Mutational analysis of a nanobody against a CENP-V/GFA domain protein

The target is a CENP-V/GFA domain-containing protein from Pseudomonadota. The site examined combines helical segments, hydrophobic residues on strands, and neighboring loops.

Target sequence, possibly one domain of the protein: MSEKFTAHGKCLCGAVTFTAAAVVKEIGACHCSMCRTWSGGPFLGLDCGTQVTFIGDVSSFSSSDWAERGFCPHCGTHLFYKLIGNQTFIMPVGLFDAQTDLVFDHQIFIDEKPSYYSFKQTTPTMTGAEVFAALAPKE

Starting nanobody (VHH), 116 residues: QLQLVESGGGLVQAGGSLRLSCTASGSTAYTGWFRQGPGKEREFVAYIRSYDGRTYYADSVKGRFTISRDNAKNTLYLQMNSLKSEDTAVYYCAATLDIFDREAVWGKGTRVTVSS

Numbering is sequential along each chain and follows no antibody scheme. All structures and binding outcomes are computational predictions, and none has been measured.

The first candidate carries T28V in the binder's CDR1 loop and T96Y and F100Y in CDR3. The starting design has no reliable placement on the target, so the old residues have no assignable contacts. With these mutations in place, predicted binding is stronger than for the starting design, and this candidate becomes the current lead. Binder Tyr100 rests against target Phe43, Tyr81 and Ile90, while Tyr96 lies against target Phe132 and Leu135 and hydrogen bonds to their backbone. Val28 only grazes target Trp66. The tyrosines plausibly help anchor CDR3, although no mutation is tested alone.

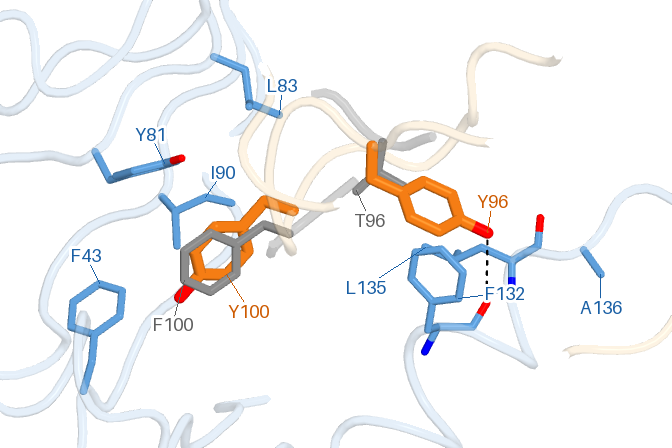
F100Y and T96Y near target Tyr81, Ile90, Phe132 and Leu135, with old side chains in gray, new ones in orange and target residues in blue. Only one of the repeated predictions is pictured each time, with dashes for its possible hydrogen bonds; the text goes by what most predictions agree on, which may be fewer bonds.

The next candidate makes Y100N, replacing the ring that meets target Phe43, Tyr81 and Ile90 with a small amide. Once it is introduced, the nanobody is predicted to become a weaker binder. It no longer adopts a dependable pose, probably because asparagine is too short and polar to cover this hydrophobic patch. Tyr100 stays.

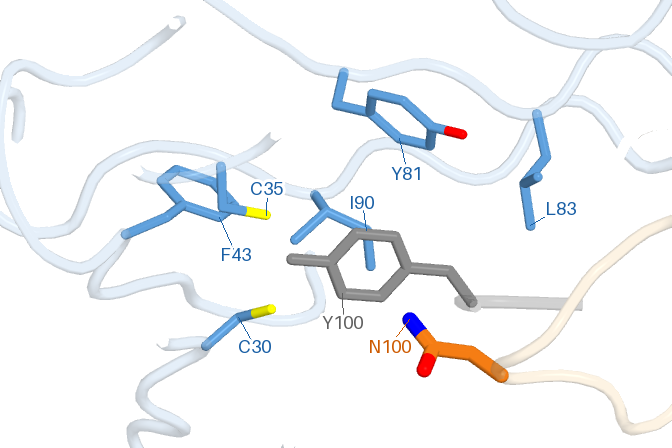
Y100N overlaid on the earlier pose, near target Phe43, Tyr81 and Ile90.

Another candidate combines S27K, R54N and R102H. In the current lead, Ser27 brushes target Asp65 and Trp66, Arg54 in CDR2 forms a salt bridge with target Glu112, and Arg102 lightly contacts target Leu135. On evaluation, this candidate is predicted to bind more weakly than the current lead and is set aside. Its placement is uncertain, and the loss cannot be traced to any one mutation.

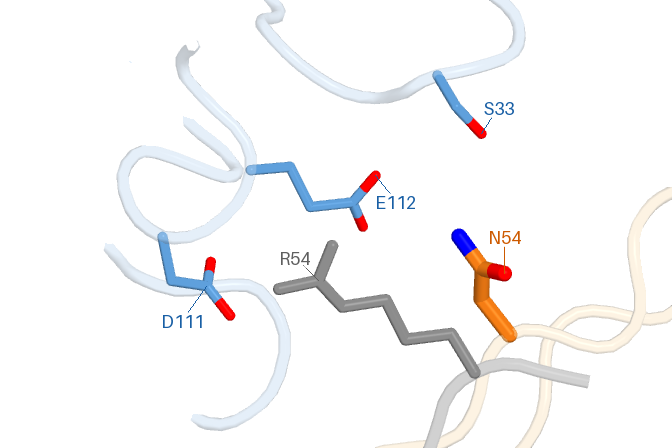
R54N with target Ser33, Asp111 and Glu112.

Y30I exchanges a CDR1 tyrosine, which lies against target Phe109 and Phe132, for a smaller branched side chain. With Y30I in place, modelled binding is much stronger, and the candidate becomes the current lead. Ile30 itself makes no persistent target contact, but the surrounding interface shifts. The backbone of binder Ala29 gains a hydrogen bond to target Asp65, which binder Tyr96 also reaches, and binder Tyr56 trades target Ala129 for Phe132. Binder Phe34 and Tyr47 lose contact with target Phe132 and Gly128, respectively. The bulky tyrosine may have kept the nanobody from settling into a more favorable orientation.

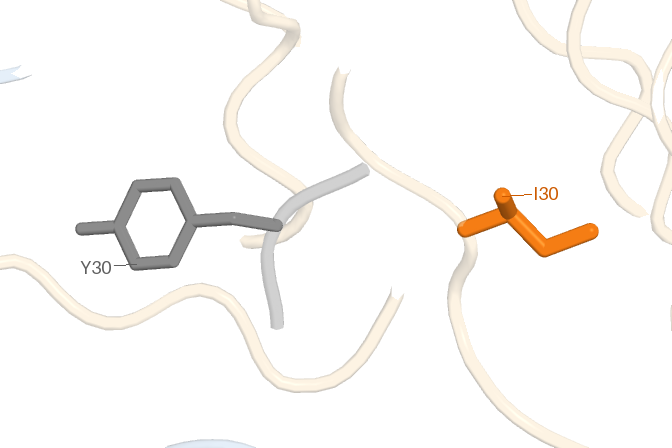
Y30I, with the old binder overlaid on the new pose.

T31N and R54K come together. Binder Thr31 skims target Trp66, and Arg54 forms salt bridges with target Asp111 and Glu112. Once the pair is introduced, the nanobody is predicted to become a tighter binder, and it takes over as the current lead. Asn31 keeps the marginal Trp66 contact, Lys54 lies against Glu112 without either salt bridge, and binder Ile99 gains contact with target Ile108. The added hydrophobic packing may contribute, but the two mutations cannot be separated. The arginine's salt bridges appear dispensable in this setting.

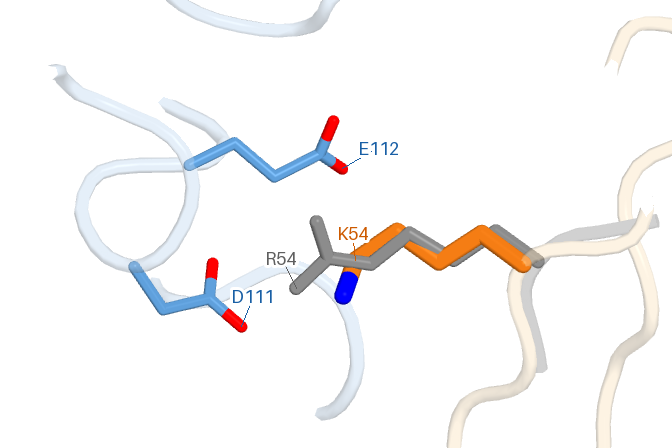
R54K with target Asp111 and Glu112.

The next candidate carries V28K, L97F and Y100P. Binder Val28 now contacts target Asp65, Leu97 meets target Leu135, and Tyr100 covers target Tyr81, Leu83 and Ile90. This binder is computed to bind far more weakly than the current lead, and no reliable complex emerges. Proline removes the aromatic ring and constrains the CDR3 backbone, which could be costly, but the other mutations may also contribute.

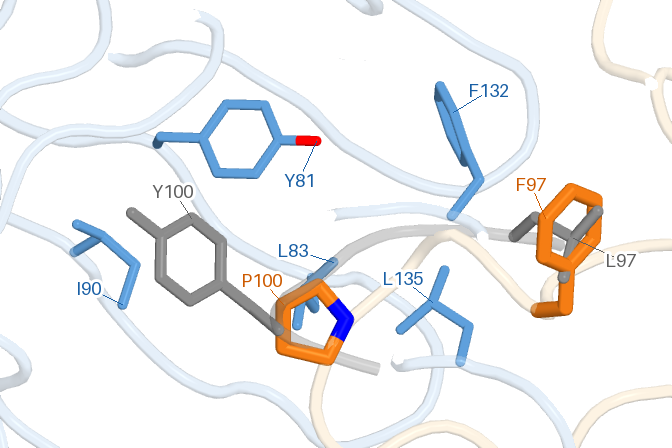
Y100P and L97F overlaid on the earlier pose, near target Tyr81, Leu83, Ile90 and Leu135.

A related candidate joins V28K and L97F with A29V. It alters the side chains facing target Asp65 and Leu135, along with the alanine whose backbone bonds to Asp65. With these mutations in place, predicted binding is far weaker than for the current lead, and the pose is again unresolved. Because Tyr100 is intact here, suspicion falls on the shared V28K and L97F, although a branched residue at position 29 could also distort CDR1.

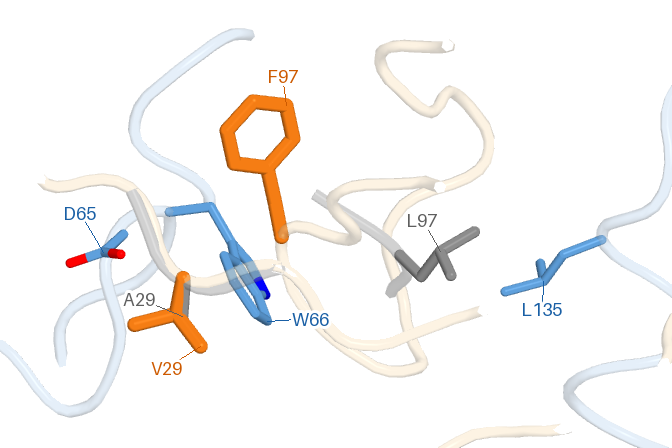
L97F and A29V overlaid on the earlier pose, near target Asp65, Trp66 and Leu135.

R49N changes a CDR2 arginine that hydrogen bonds to target Ser33, lies along Met34 and forms a salt bridge with Glu112. Once it is introduced, the nanobody is expected to become a much weaker binder. Asn49 has no lasting contact with the target. Binder Lys54 picks up a salt bridge to Glu112, but this does not compensate. Arginine's combination of length and positive charge probably lets it join parts of the site that asparagine cannot reach.

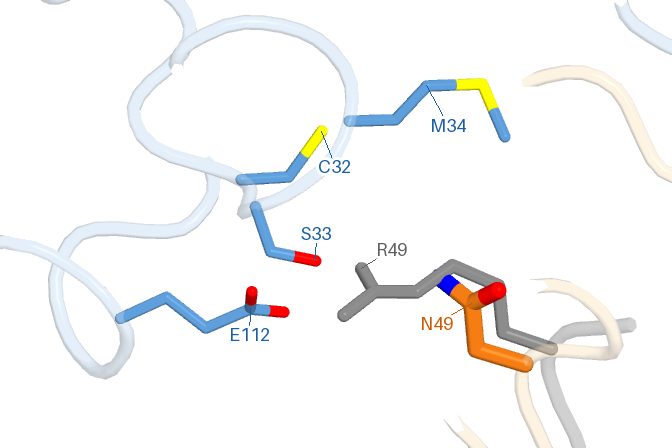
R49N with target Ser33, Met34 and Glu112.

R49I, Y96T and D101G form the next candidate. Besides the Arg49 contacts with target Ser33, Met34 and Glu112, they affect binder Tyr96, now resting on target Trp66, and Asp101, which meets target Leu83. On evaluation, this binder is predicted to bind far more weakly than the current lead and cannot be placed with confidence. Isoleucine cannot supply arginine's polar interactions, and both CDR3 mutations remove packing surface, so several causes are plausible.

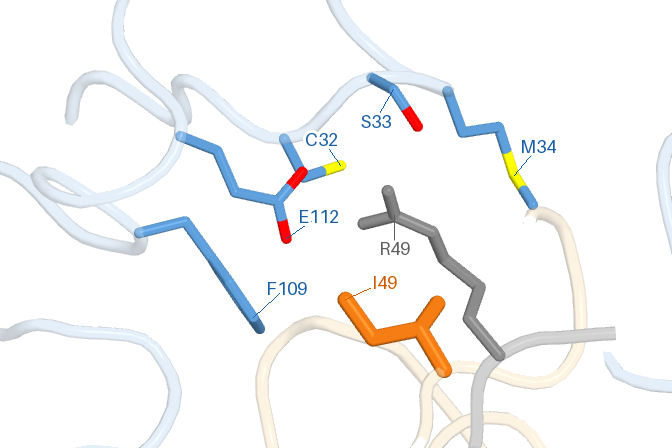
R49I with target Ser33, Met34, Phe109 and Glu112.

A29S adds a hydroxyl to the CDR1 residue whose backbone hydrogen bonds to target Asp65. With A29S in place, modelled binding is about the same as for the current lead, which keeps Ala29. Ser29 preserves the backbone bond and also bonds to Asp65 through its side chain. The new interaction may only repay the cost of taking these polar groups out of water.

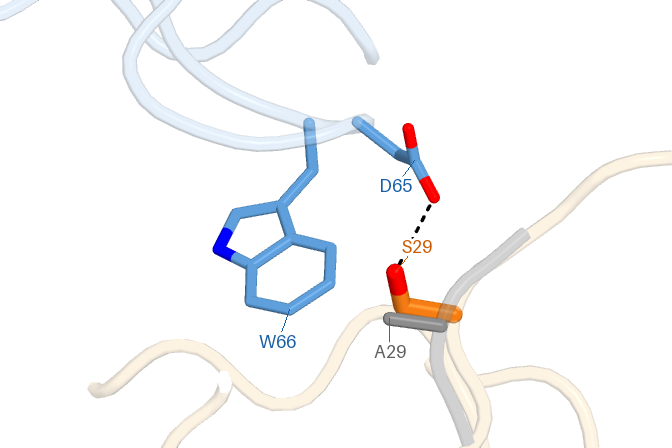
A29S with target Asp65 and Trp66.

R49G removes the whole binder side chain that engages target Ser33, Met34 and Glu112. Once it is introduced, the nanobody is predicted to become a far weaker binder, without a well-defined pose. Glycine may loosen the loop, but the simplest explanation for all the position 49 variants is the loss of arginine's reach and charge.

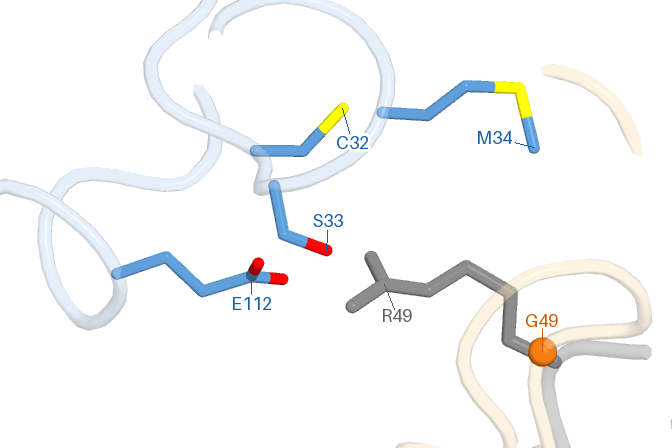
R49G with target Cys32, Ser33, Met34 and Glu112.

D98I puts a hydrophobic side chain in place of a CDR3 aspartate that hydrogen bonds to target Trp66 and Tyr81 and sits against both rings and Leu83. This candidate is computed to bind much more weakly than the current lead, and its placement is unreliable. Although the surroundings are largely hydrophobic, the tryptophan NH and tyrosine hydroxyl are hydrogen bond donors. Isoleucine likely leaves them without a partner.

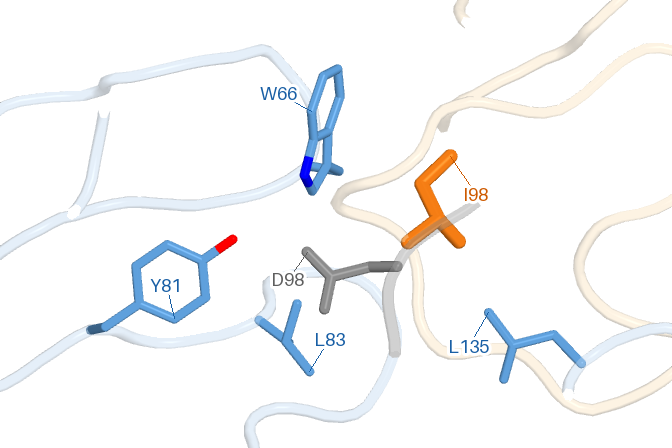
D98I with target Trp66, Tyr81 and Leu83.

Y47V shortens a binder residue at the start of CDR2 that contacts target Phe132. With Y47V in place, predicted binding is far weaker than for the current lead. Val47 still meets Phe132, but binder Val28 and Ala29 lose their hold on target Asp65, and Asp98 loses its hydrogen bond to target Trp66. New contacts form between binder Ala29 and target Trp66 and between binder Tyr56 and target Ala129. The tyrosine may therefore help set an orientation on which the other loops depend.

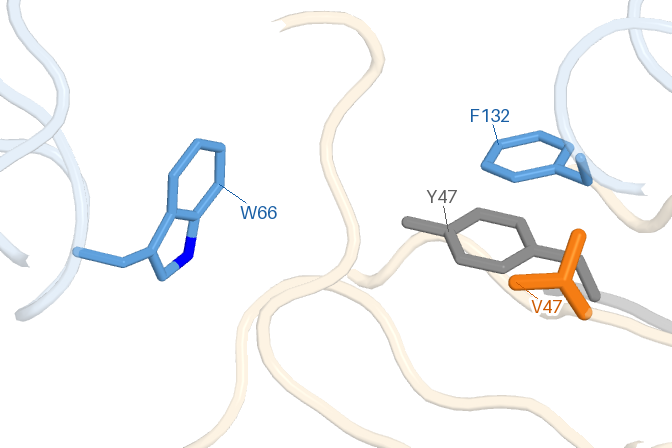
Y47V with target Trp66 and Phe132.

The next candidate combines V28P, Y96E and Y100F. The old binder residues contact target Asp65, Trp66 and the patch of Tyr81, Leu83 and Ile90, respectively. Once these mutations are introduced, the nanobody is expected to become a much weaker binder, and no trustworthy pose remains. Proline could reshape CDR1, glutamate replaces an aromatic contact with a charge near target Asp65, and phenylalanine lacks the tyrosine hydroxyl. Their separate effects are unknown.

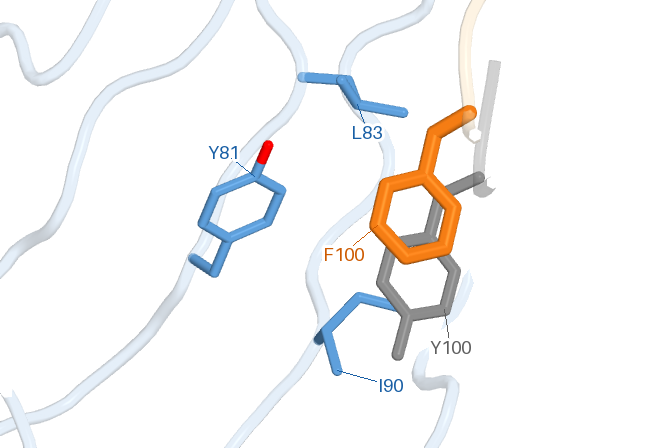
Y100F with target Tyr81, Leu83 and Ile90.

L97F and Y100F are paired in CDR3, where Leu97 contacts target Leu135 and Tyr100 contacts target Tyr81, Leu83 and Ile90. On evaluation, this binder is predicted to bind far more weakly than the current lead. Phe97 loses the packing against Leu135 and only brushes target Trp66 and Phe132. Phe100 keeps Leu83 and Ile90 but loses Tyr81. A rigid ring may fit poorly at position 97, and the hydroxyl may help position Tyr100, but neither mutation is isolated.

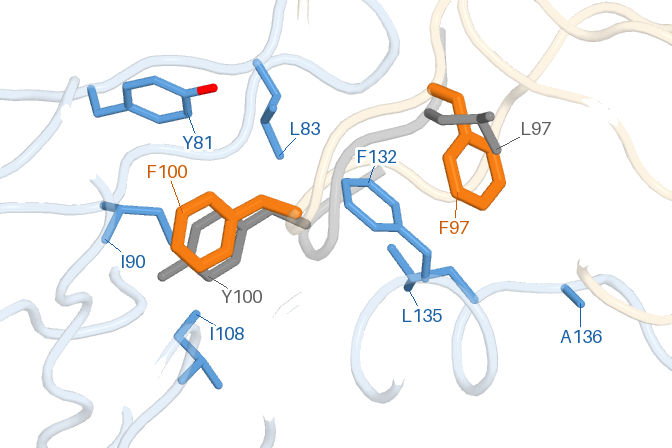
Y100F and L97F with target Tyr81, Leu83, Ile90, Phe132 and Leu135.

Another candidate carries D52S, Y96F and Y100W. Binder Asp52 hydrogen bonds to target Ser33, Tyr96 rests on target Trp66, and Tyr100 occupies the patch around target Tyr81. With these mutations in place, computed binding is far weaker than for the current lead, and the complex is poorly defined. Tryptophan may be too large for the patch, although losing the Asp52 carboxylate or Tyr96 hydroxyl could also matter.

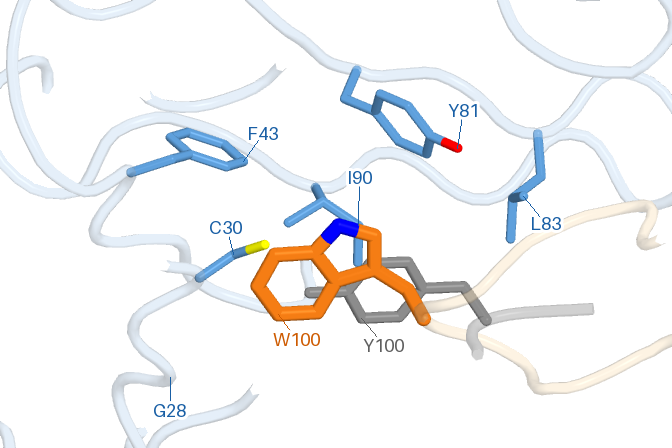
Y100W with target Phe43, Tyr81, Leu83 and Ile90.

The best design overall is the candidate that adds T31N and R54K to the earlier T28V, T96Y, F100Y and Y30I. It is predicted to bind far more strongly than the starting nanobody, and its interface is modelled with moderate confidence.

Final sequence: QLQLVESGGGLVQAGGSLRLSCTASGSVAINGWFRQGPGKEREFVAYIRSYDGKTYYADSVKGRFTISRDNAKNTLYLQMNSLKSEDTAVYYCAAYLDIYDREAVWGKGTRVTVSS

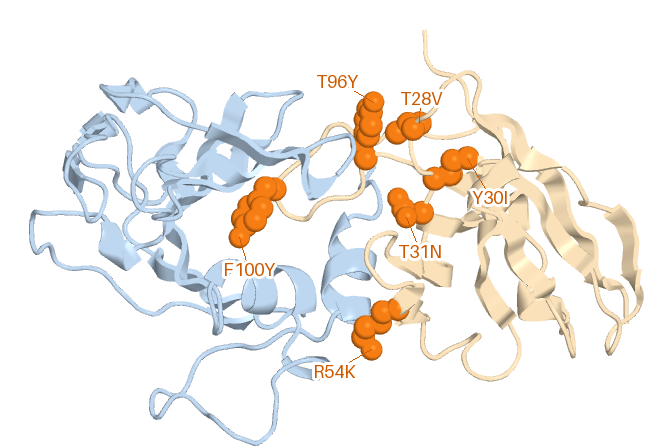
The final complex, with the target in pale blue, the binder in pale orange and side chains that differ from the start as orange spheres.

The predictions favor a binder whose CDR3 combines hydrophobic packing with a well-placed hydrogen bond acceptor. Tyr100 covers target Tyr81, Leu83 and Ile90, and Asp98 bonds to target Trp66 and Tyr81. Around them, Tyr96 meets target Trp66, while aliphatic Leu97 and Ile99 reach target Leu135, Ile108 and Val131. In CDR2, the predictions favor the long, positive Arg49 against target Ser33, Met34 and Glu112, and the aromatic Tyr47 against target Phe132. Binder Tyr51, Asp52, Tyr56 and framework residues such as Phe44 extend the interface, though none is tested alone.

In CDR1, isoleucine is favored over tyrosine at position 30, and either alanine or serine at 29 preserves the backbone bond to target Asp65. Asn31 and Lys54 are favored as a pair. The clearest changes to avoid are shortening Arg49, making Asp98 hydrophobic, and replacing Tyr47 or Tyr100 with a small side chain. Combinations containing Phe97, lysine or proline at 28, or other rings at 100 are also disfavored, although the contribution of each mutation remains uncertain.